Binder design against a Solirubrobacterales N-acetyltransferase

The surface that the binder covers on this Solirubrobacterales N-acetyltransferase is made of helix ends and neighbouring loops, with a mix of hydrophobic, charged and glycine residues. The binder is a helical miniprotein of 93 residues. All structures and binding outcomes here are computed, and none has been measured.

Target sequence: MTIRDAQPADAEAVAAIYNEGIAEREATFETRLRDADDVREWLRGLYPVLVAELDGEIVGFARIGPYSEREVYAGIGEHGVYVTRAARRHGVGLALLEALAGAAQGIGLHKLTSRIFTTNTGSIALHQAAGFTVVGTQRRHGLLEGRWRDCVLVERLIGDAAE

Starting binder sequence: EEEEEEELEELIEEFEEMIDRVLRRLGEEDDEEDTEEEIESKIEEYKRLIRILARRAGGNRSLRRKLYKLRRALQRLIRAFYRRIEEEEEEEQ

Predicted starting complex, target first:
Amino acid sequence: MTIRDAQPADAEAVAAIYNEGIAEREATFETRLRDADDVREWLRGLYPVLVAELDGEIVGFARIGPYSEREVYAGIGEHGVYVTRAARRHGVGLALLEALAGAAQGIGLHKLTSRIFTTNTGSIALHQAAGFTVVGTQRRHGLLEGRWRDCVLVERLIGDAAE
Amino acid sequence: EEEEEEELEELIEEFEEMIDRVLRRLGEEDDEEDTEEEIESKIEEYKRLIRILARRAGGNRSLRRKLYKLRRALQRLIRAFYRRIEEEEEEEQ
């Protein structure tokens, strides 16, 4: 298994994995599907996009985006991790999150944070295994398909901020 | 140590000014000095420089604050550059 930076040629595979996550309704509040051009736009930016390769196939990816437009929060990245259903429970998500923390440090971020639906117990356990702390539960935090969703908020301090 | 911190502060500030100048020229109609290829190359170079500066700044909170501003400036340049390219492609059709 190899974790590496995403390349433009990976864009279709990354989009497919992301869209699988949207269809499951357990990984993201996003409802808009992404195509390869959307992914290539991520790759043009400053924030890391990593892929996991297993037996020559891309089976997962992780990315960081900005947490907020406000300058005081510029050192915080909001991240996501996505693994194909077939490749889950093979340590792919953990490897991606550990590599992503290193990449976050490499661009000067001091914290990664994400919201995970309370029903996604697998992702919560994965993040705890990757050194994230559950900060708390945000009840009725977002509206998805007409239903309020509860989220746990997770965070990991990066580099010297973790001291 | 104080010499390295002061040197890095000056480098970060000069770097931010360079990014701002490129961004300003891109927003004006007379960006004839730089081609699209030259600007794209500068952006890739700036990405590498930010990583080097982040490593050298380490845990220094004053330098980290300046790096956050620098990273945001570069992100604005990247967005503006690719937006302009998209607009020019649309106009040529």

The site takes in target residues Leu43 to Tyr47, Ser68 to Glu71, Ala74, Gly75, Gln105 to His110 and Asp160. The starting design has no reliably predicted position on the target. Every swap is in the binder, and each variant is built from and compared with the best design so far.

1. Lys47→Tyr + Gly59→His + Tyr68→Leu is predicted to be harmful. The swaps lie in the second helix, a loop and the third helix, respectively. The binder's placement is uncertain both before and after, so contacts cannot explain the result. The starting design stays.

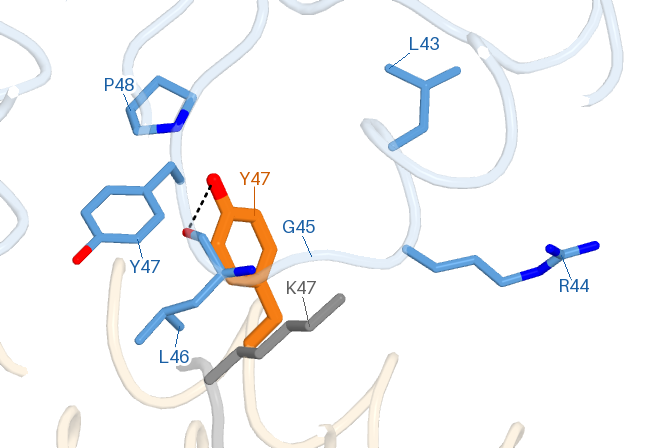
Lys47→Tyr beside target residues Leu43 to Pro48, with the old side chain in gray, the new one in orange and the target's residues in blue. Here and below, any dashes link polar atoms that lie close in one sampled model; a bond that most other predictions lack is treated as absent in the text.

2. Arg71→Leu ranks far higher and becomes the best design so far. The binder now takes up a defined position, with Leu71 of its third helix resting against the target's Leu46. A hydrophobic partner probably suits that leucine better than arginine, whose charge is costly to bury.

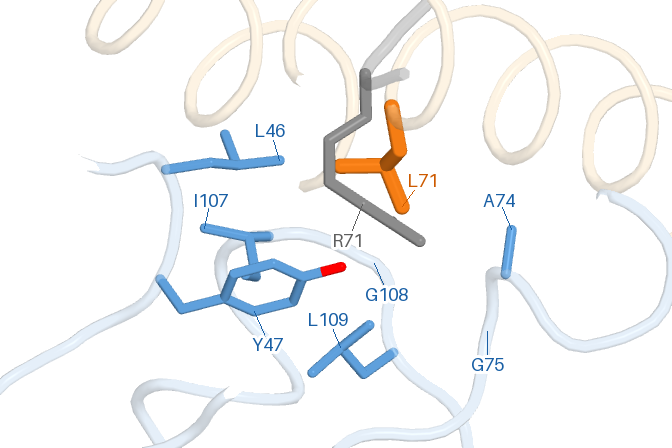
Arg71→Leu among target residues including Leu46, Tyr47, Ile107 and Leu109.

3. Arg61→Gln + Tyr68→Arg + Gln75→His is expected to give a much weaker binder and is dropped. In the third helix, Tyr68 lies against the target's Ala74, Gly75 and His110 and hydrogen-bonds to the histidine. Arg61 grazes the target's Asp160, and Gln75 its Leu46, Tyr47 and Pro66. After the swaps, the binder cannot be placed reliably. Tyr68 has the most contact to lose, but no swap can be singled out.

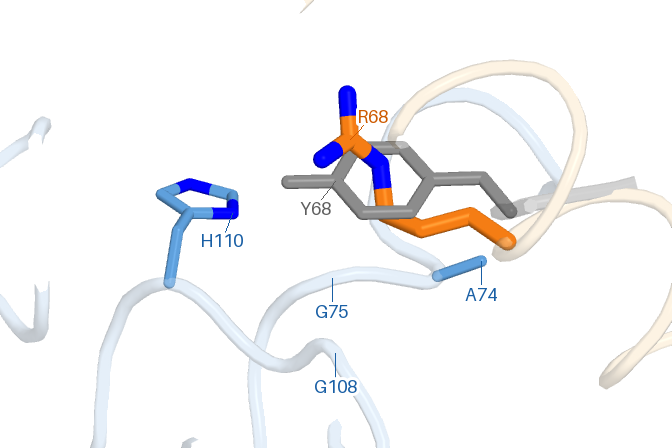
Tyr68→Arg, with the variant laid onto the earlier design's pose, near target Ala74, Gly75, Gly108 and His110.

4. Lys47→Trp underperforms badly in silico and is not kept. From the second helix, Lys47 hydrogen-bonds to the target's backbone at Leu43, Arg44 and Gly45, where a helix gives way to a loop. With tryptophan, the docking becomes uncertain. Helix ends like this expose carbonyl oxygens, which a flexible, positive amine probably serves far better than a bulky ring.

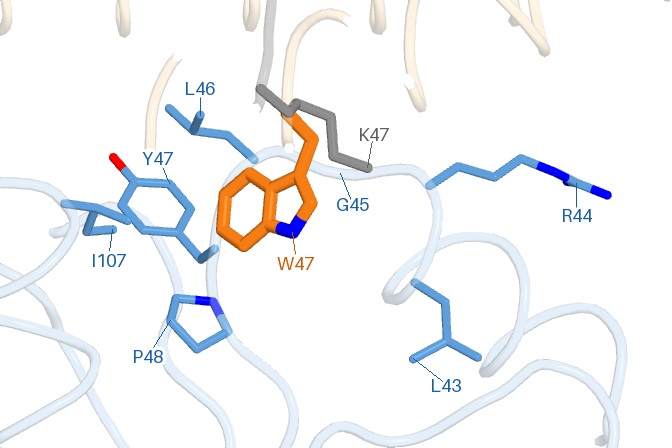
Lys47→Trp beside target residues Leu43 to Pro48 and Ile107.

5. Arg51→Met ranks far lower, and arginine stays. Either side chain at this second-helix position only brushes the target's Gly106 and Ile107, so the contacts do not account for so large a drop.

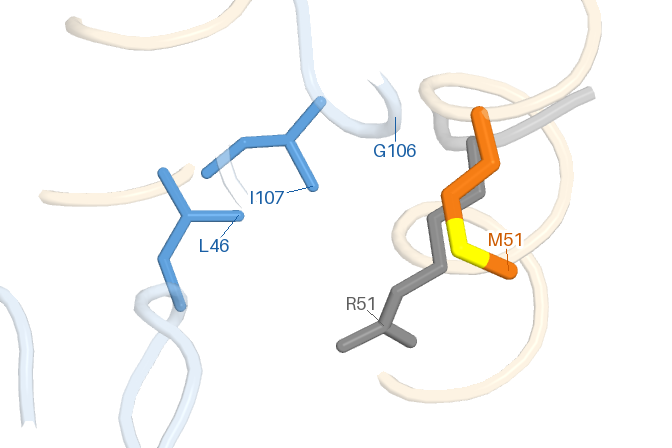
Arg51→Met near target Leu46, Gly106 and Ile107.

6. Arg61→Ser is predicted to be harmful and is set aside. Serine loses arginine's light contact with the target's Asp160, although the binder's Gly59 backbone gains a hydrogen bond to that residue. Farther off, the binder's Lys47 loses its bond to target Leu43, and its Leu74 leaves target Leu46. The cost may come from this wider shift.

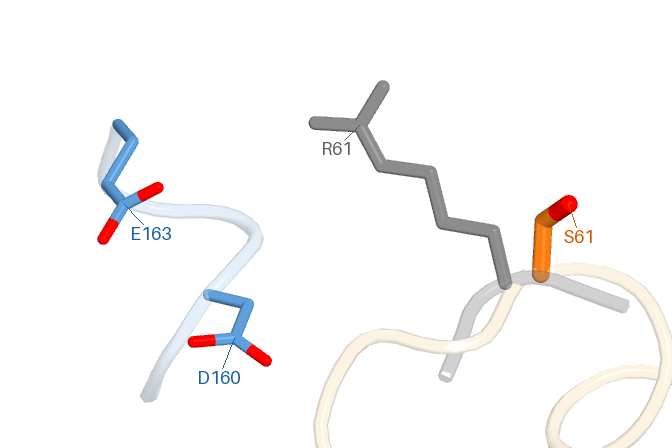
Arg61→Ser near target Asp160 and Glu163.

7. Arg72→Leu outperforms the best design so far in silico and replaces it. In the third helix, arginine lies against the target's Glu69, Glu71 and Ala74 and hydrogen-bonds to the Glu69 backbone. Leucine gives up the bond but touches the same residues. Despite the nearby acids, this spot seems to favor a nonpolar side chain that covers the alanine and the glutamates' carbon stems.

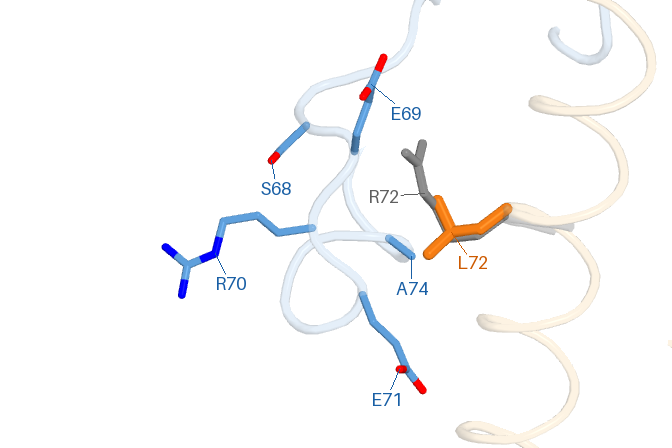
Arg72→Leu against target residues Ser68 to Glu71 and Ala74.

8. Ile50→Phe + Ala54→Val + Tyr68→Asn is expected to be a stronger binder, and all three swaps are carried forward. In the second helix, Ile50 only skims the target's Leu46, whereas phenylalanine lies against both Leu46 and Ile107. Val54 keeps alanine's contact with Ile107. Asn68 stays on target Ala74 and Gly75 but trades tyrosine's bond to His110 for one to the Gly108 backbone. The binder's Lys47 also settles against target Gly45 and Leu46, and its Leu71 reaches Tyr47, while Arg51 and Ile78 lose contact with Ile107 and Leu46, respectively. Fuller hydrophobic cover and the new bond may both help, but their shares cannot be separated.

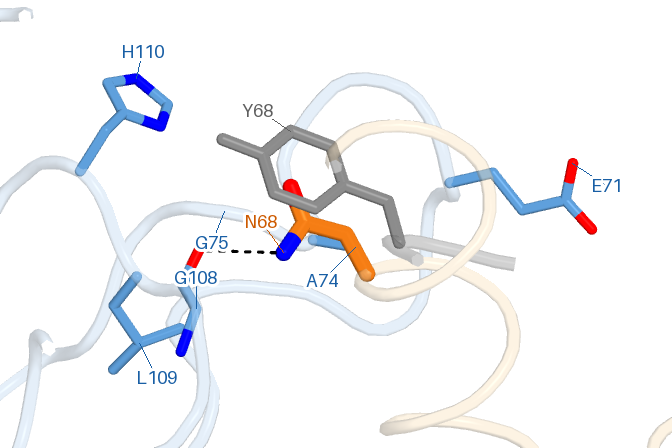
Tyr68→Asn near target Ala74, Gly75, Gly108 and His110.

9. Val22→Thr ranks about level, so valine stays. Neither residue at this first-helix position makes lasting contact with the target, which fits the lack of effect.

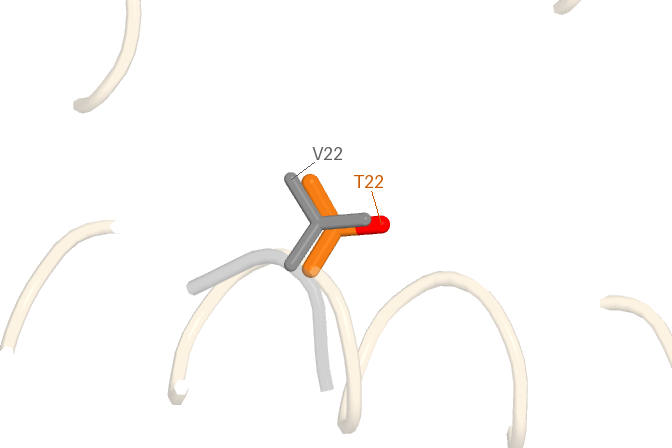
Val22→Thr, with no target residue close enough to be drawn.

10. Glu17→Arg + Arg79→Ser + Tyr82→Phe is predicted to be harmless, but brings no gain and is not adopted. Position 17, in the first helix, has no stable target contact either way. In the third helix, Ser79 drops arginine's faint contact with target Glu69, while Phe82 lies against target Arg44 as tyrosine does. The binder's Lys47 loses its hold on target Gly45, with no evident net cost.

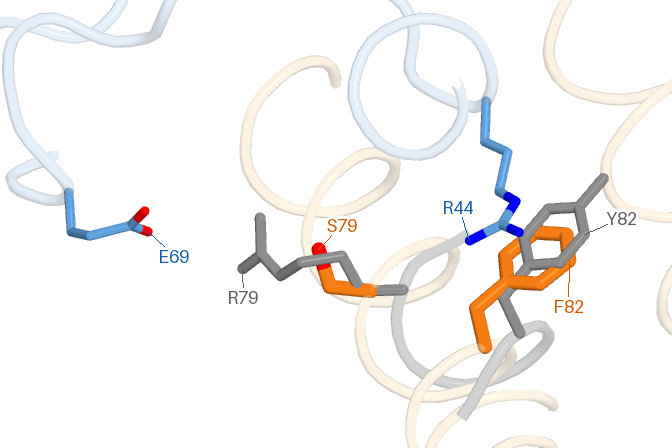
Tyr82→Phe and Arg79→Ser near target Arg44 and Glu69.

11. Tyr82→Phe alone leaves the ranking essentially unchanged, and tyrosine is retained. The ring still meets the target's Arg44, and the binder's Lys47 again lets go of target Gly45. The tyrosine hydroxyl therefore looks dispensable.

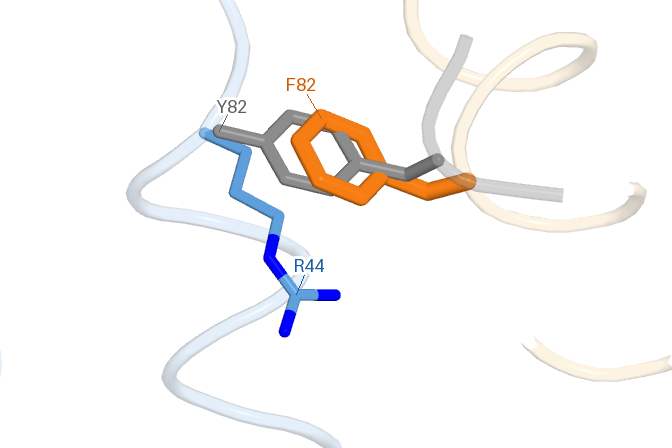
Tyr82→Phe beside target Arg44.

12. Leu71→Phe is expected to be a weaker binder and is discarded. Phenylalanine keeps the contacts with target Leu46 and Tyr47 and adds Ile107, while the binder's Arg65 gains a salt bridge with target Glu71. However, the binder's Asn68 loses both target Gly75 and its bond to Gly108. The larger ring may prop the helix away from these loops.

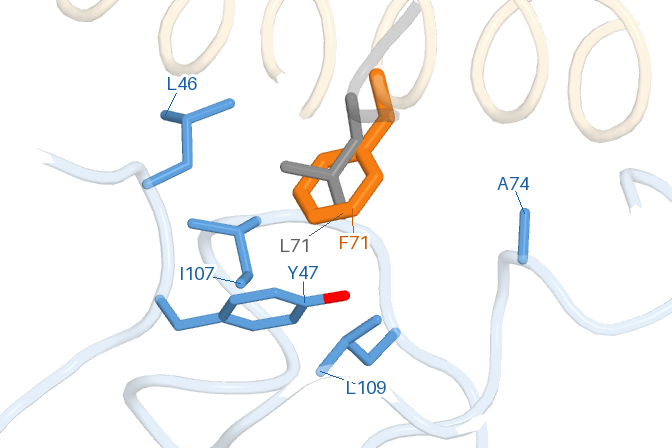
Leu71→Phe among target Leu46, Tyr47, Ala74, Ile107 and Leu109.

13. Val54→Ala + Arg61→Tyr + Leu72→Arg ranks much lower and is not kept. Ala54 still touches target Ile107, and position 61 has no lasting target contact before or after. Arg72 forms a salt bridge with target Glu69 and a hydrogen bond to the Ser68 backbone, but leaves Ala74. The binder's Asn68 again loses target Gly75 and Gly108, and its Lys47 no longer rests on Gly45. The drop agrees with leucine's advantage in variant 7, though any of the swaps may contribute.

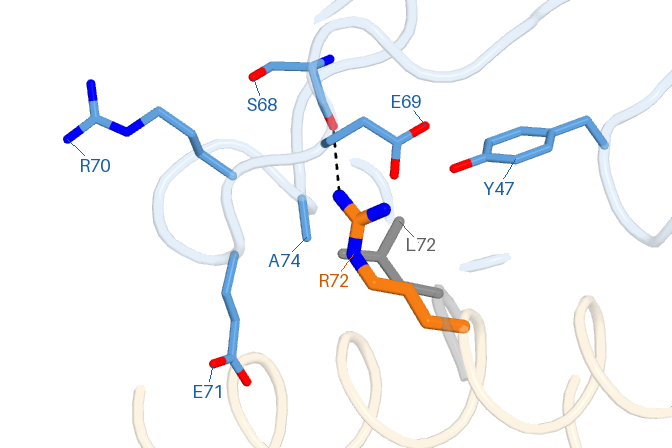
Leu72→Arg near target Ser68, Glu69, Glu71 and Ala74.

14. Tyr82→Leu underperforms in silico, so tyrosine remains. Leucine still contacts the target's Arg44, and salt bridges appear from binder Glu36 and Glu40 to that arginine, and from binder Arg65 to target Glu71. Yet the binder's Lys47 loses its bond to the Arg44 backbone, and its Asn68 slips off Gly75 and Gly108. Since phenylalanine is tolerated, a flat ring against the arginine probably helps seat the binder.

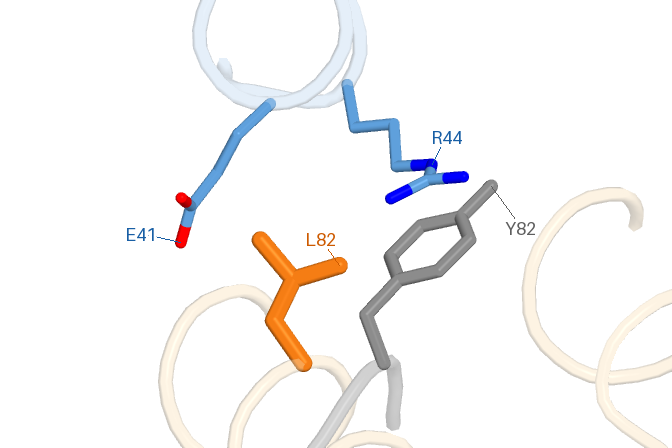
Tyr82→Leu near target Glu41 and Arg44.

15. Ile78→Pro is predicted to be harmful and is dropped. Isoleucine covers the target's Arg44 and Gly45, while proline reaches only Arg44, and the binder's Lys47 loses its bond to the Arg44 backbone. Proline lacks a backbone amide hydrogen, so it may also distort the third helix.

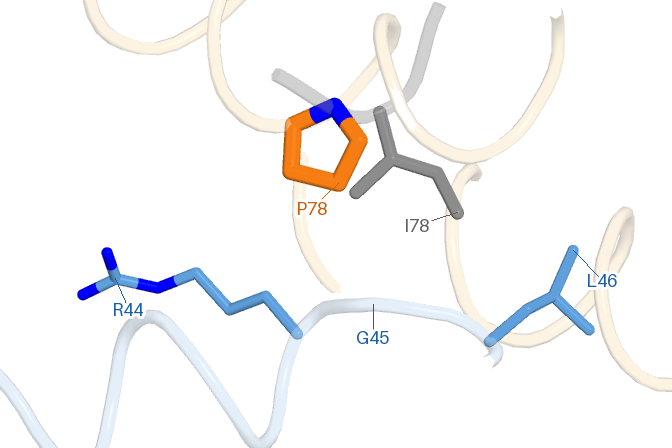
Ile78→Pro beside target Arg44, Gly45 and Leu46.

The best design overall is variant 8, which carries Ile50→Phe + Ala54→Val + Tyr68→Asn + Arg71→Leu + Arg72→Leu. It ranks far above the start, and its interface is predicted with confidence.

Final binder sequence: EEEEEEELEELIEEFEEMIDRVLRRLGEEDDEEDTEEEIESKIEEYKRLFRILVRRAGGNRSLRRKLNKLLLALQRLIRAFYRRIEEEEEEEQ

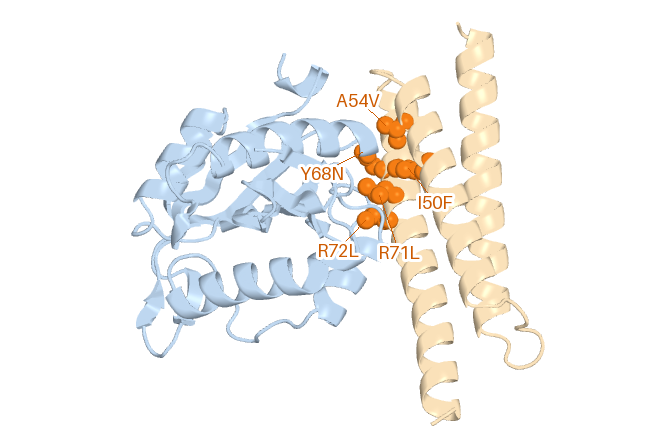
The whole final complex, with the target in pale blue, the binder in pale orange and the side chains that differ from the start as orange spheres.

The predictions favor hydrophobic cover of the target's Leu46, Tyr47 and Ile107, supplied by the binder's Phe50, Val54, Leu71 and Leu74. Position 71 does best with leucine, ahead of both arginine and phenylalanine, and position 72 favors leucine against target Glu69 and Ala74. The target's Arg44 suits an aromatic ring at binder position 82, with Ile78 alongside.

Around this core, the predictions favor hydrogen bonds to the target's backbone: from Lys47 to Arg44, and from Asn68 to Gly108. The binder's Gln75 also bonds to the Leu46 backbone, and its Arg64 and Glu86 pair with target Asp160 and Arg44, although none of these is tested alone. Binder Arg51 and Arg61 look worth keeping despite their scant contact. The predictions count against tryptophan at position 47, proline at position 78, and gaining salt bridges at the expense of the backbone bonds.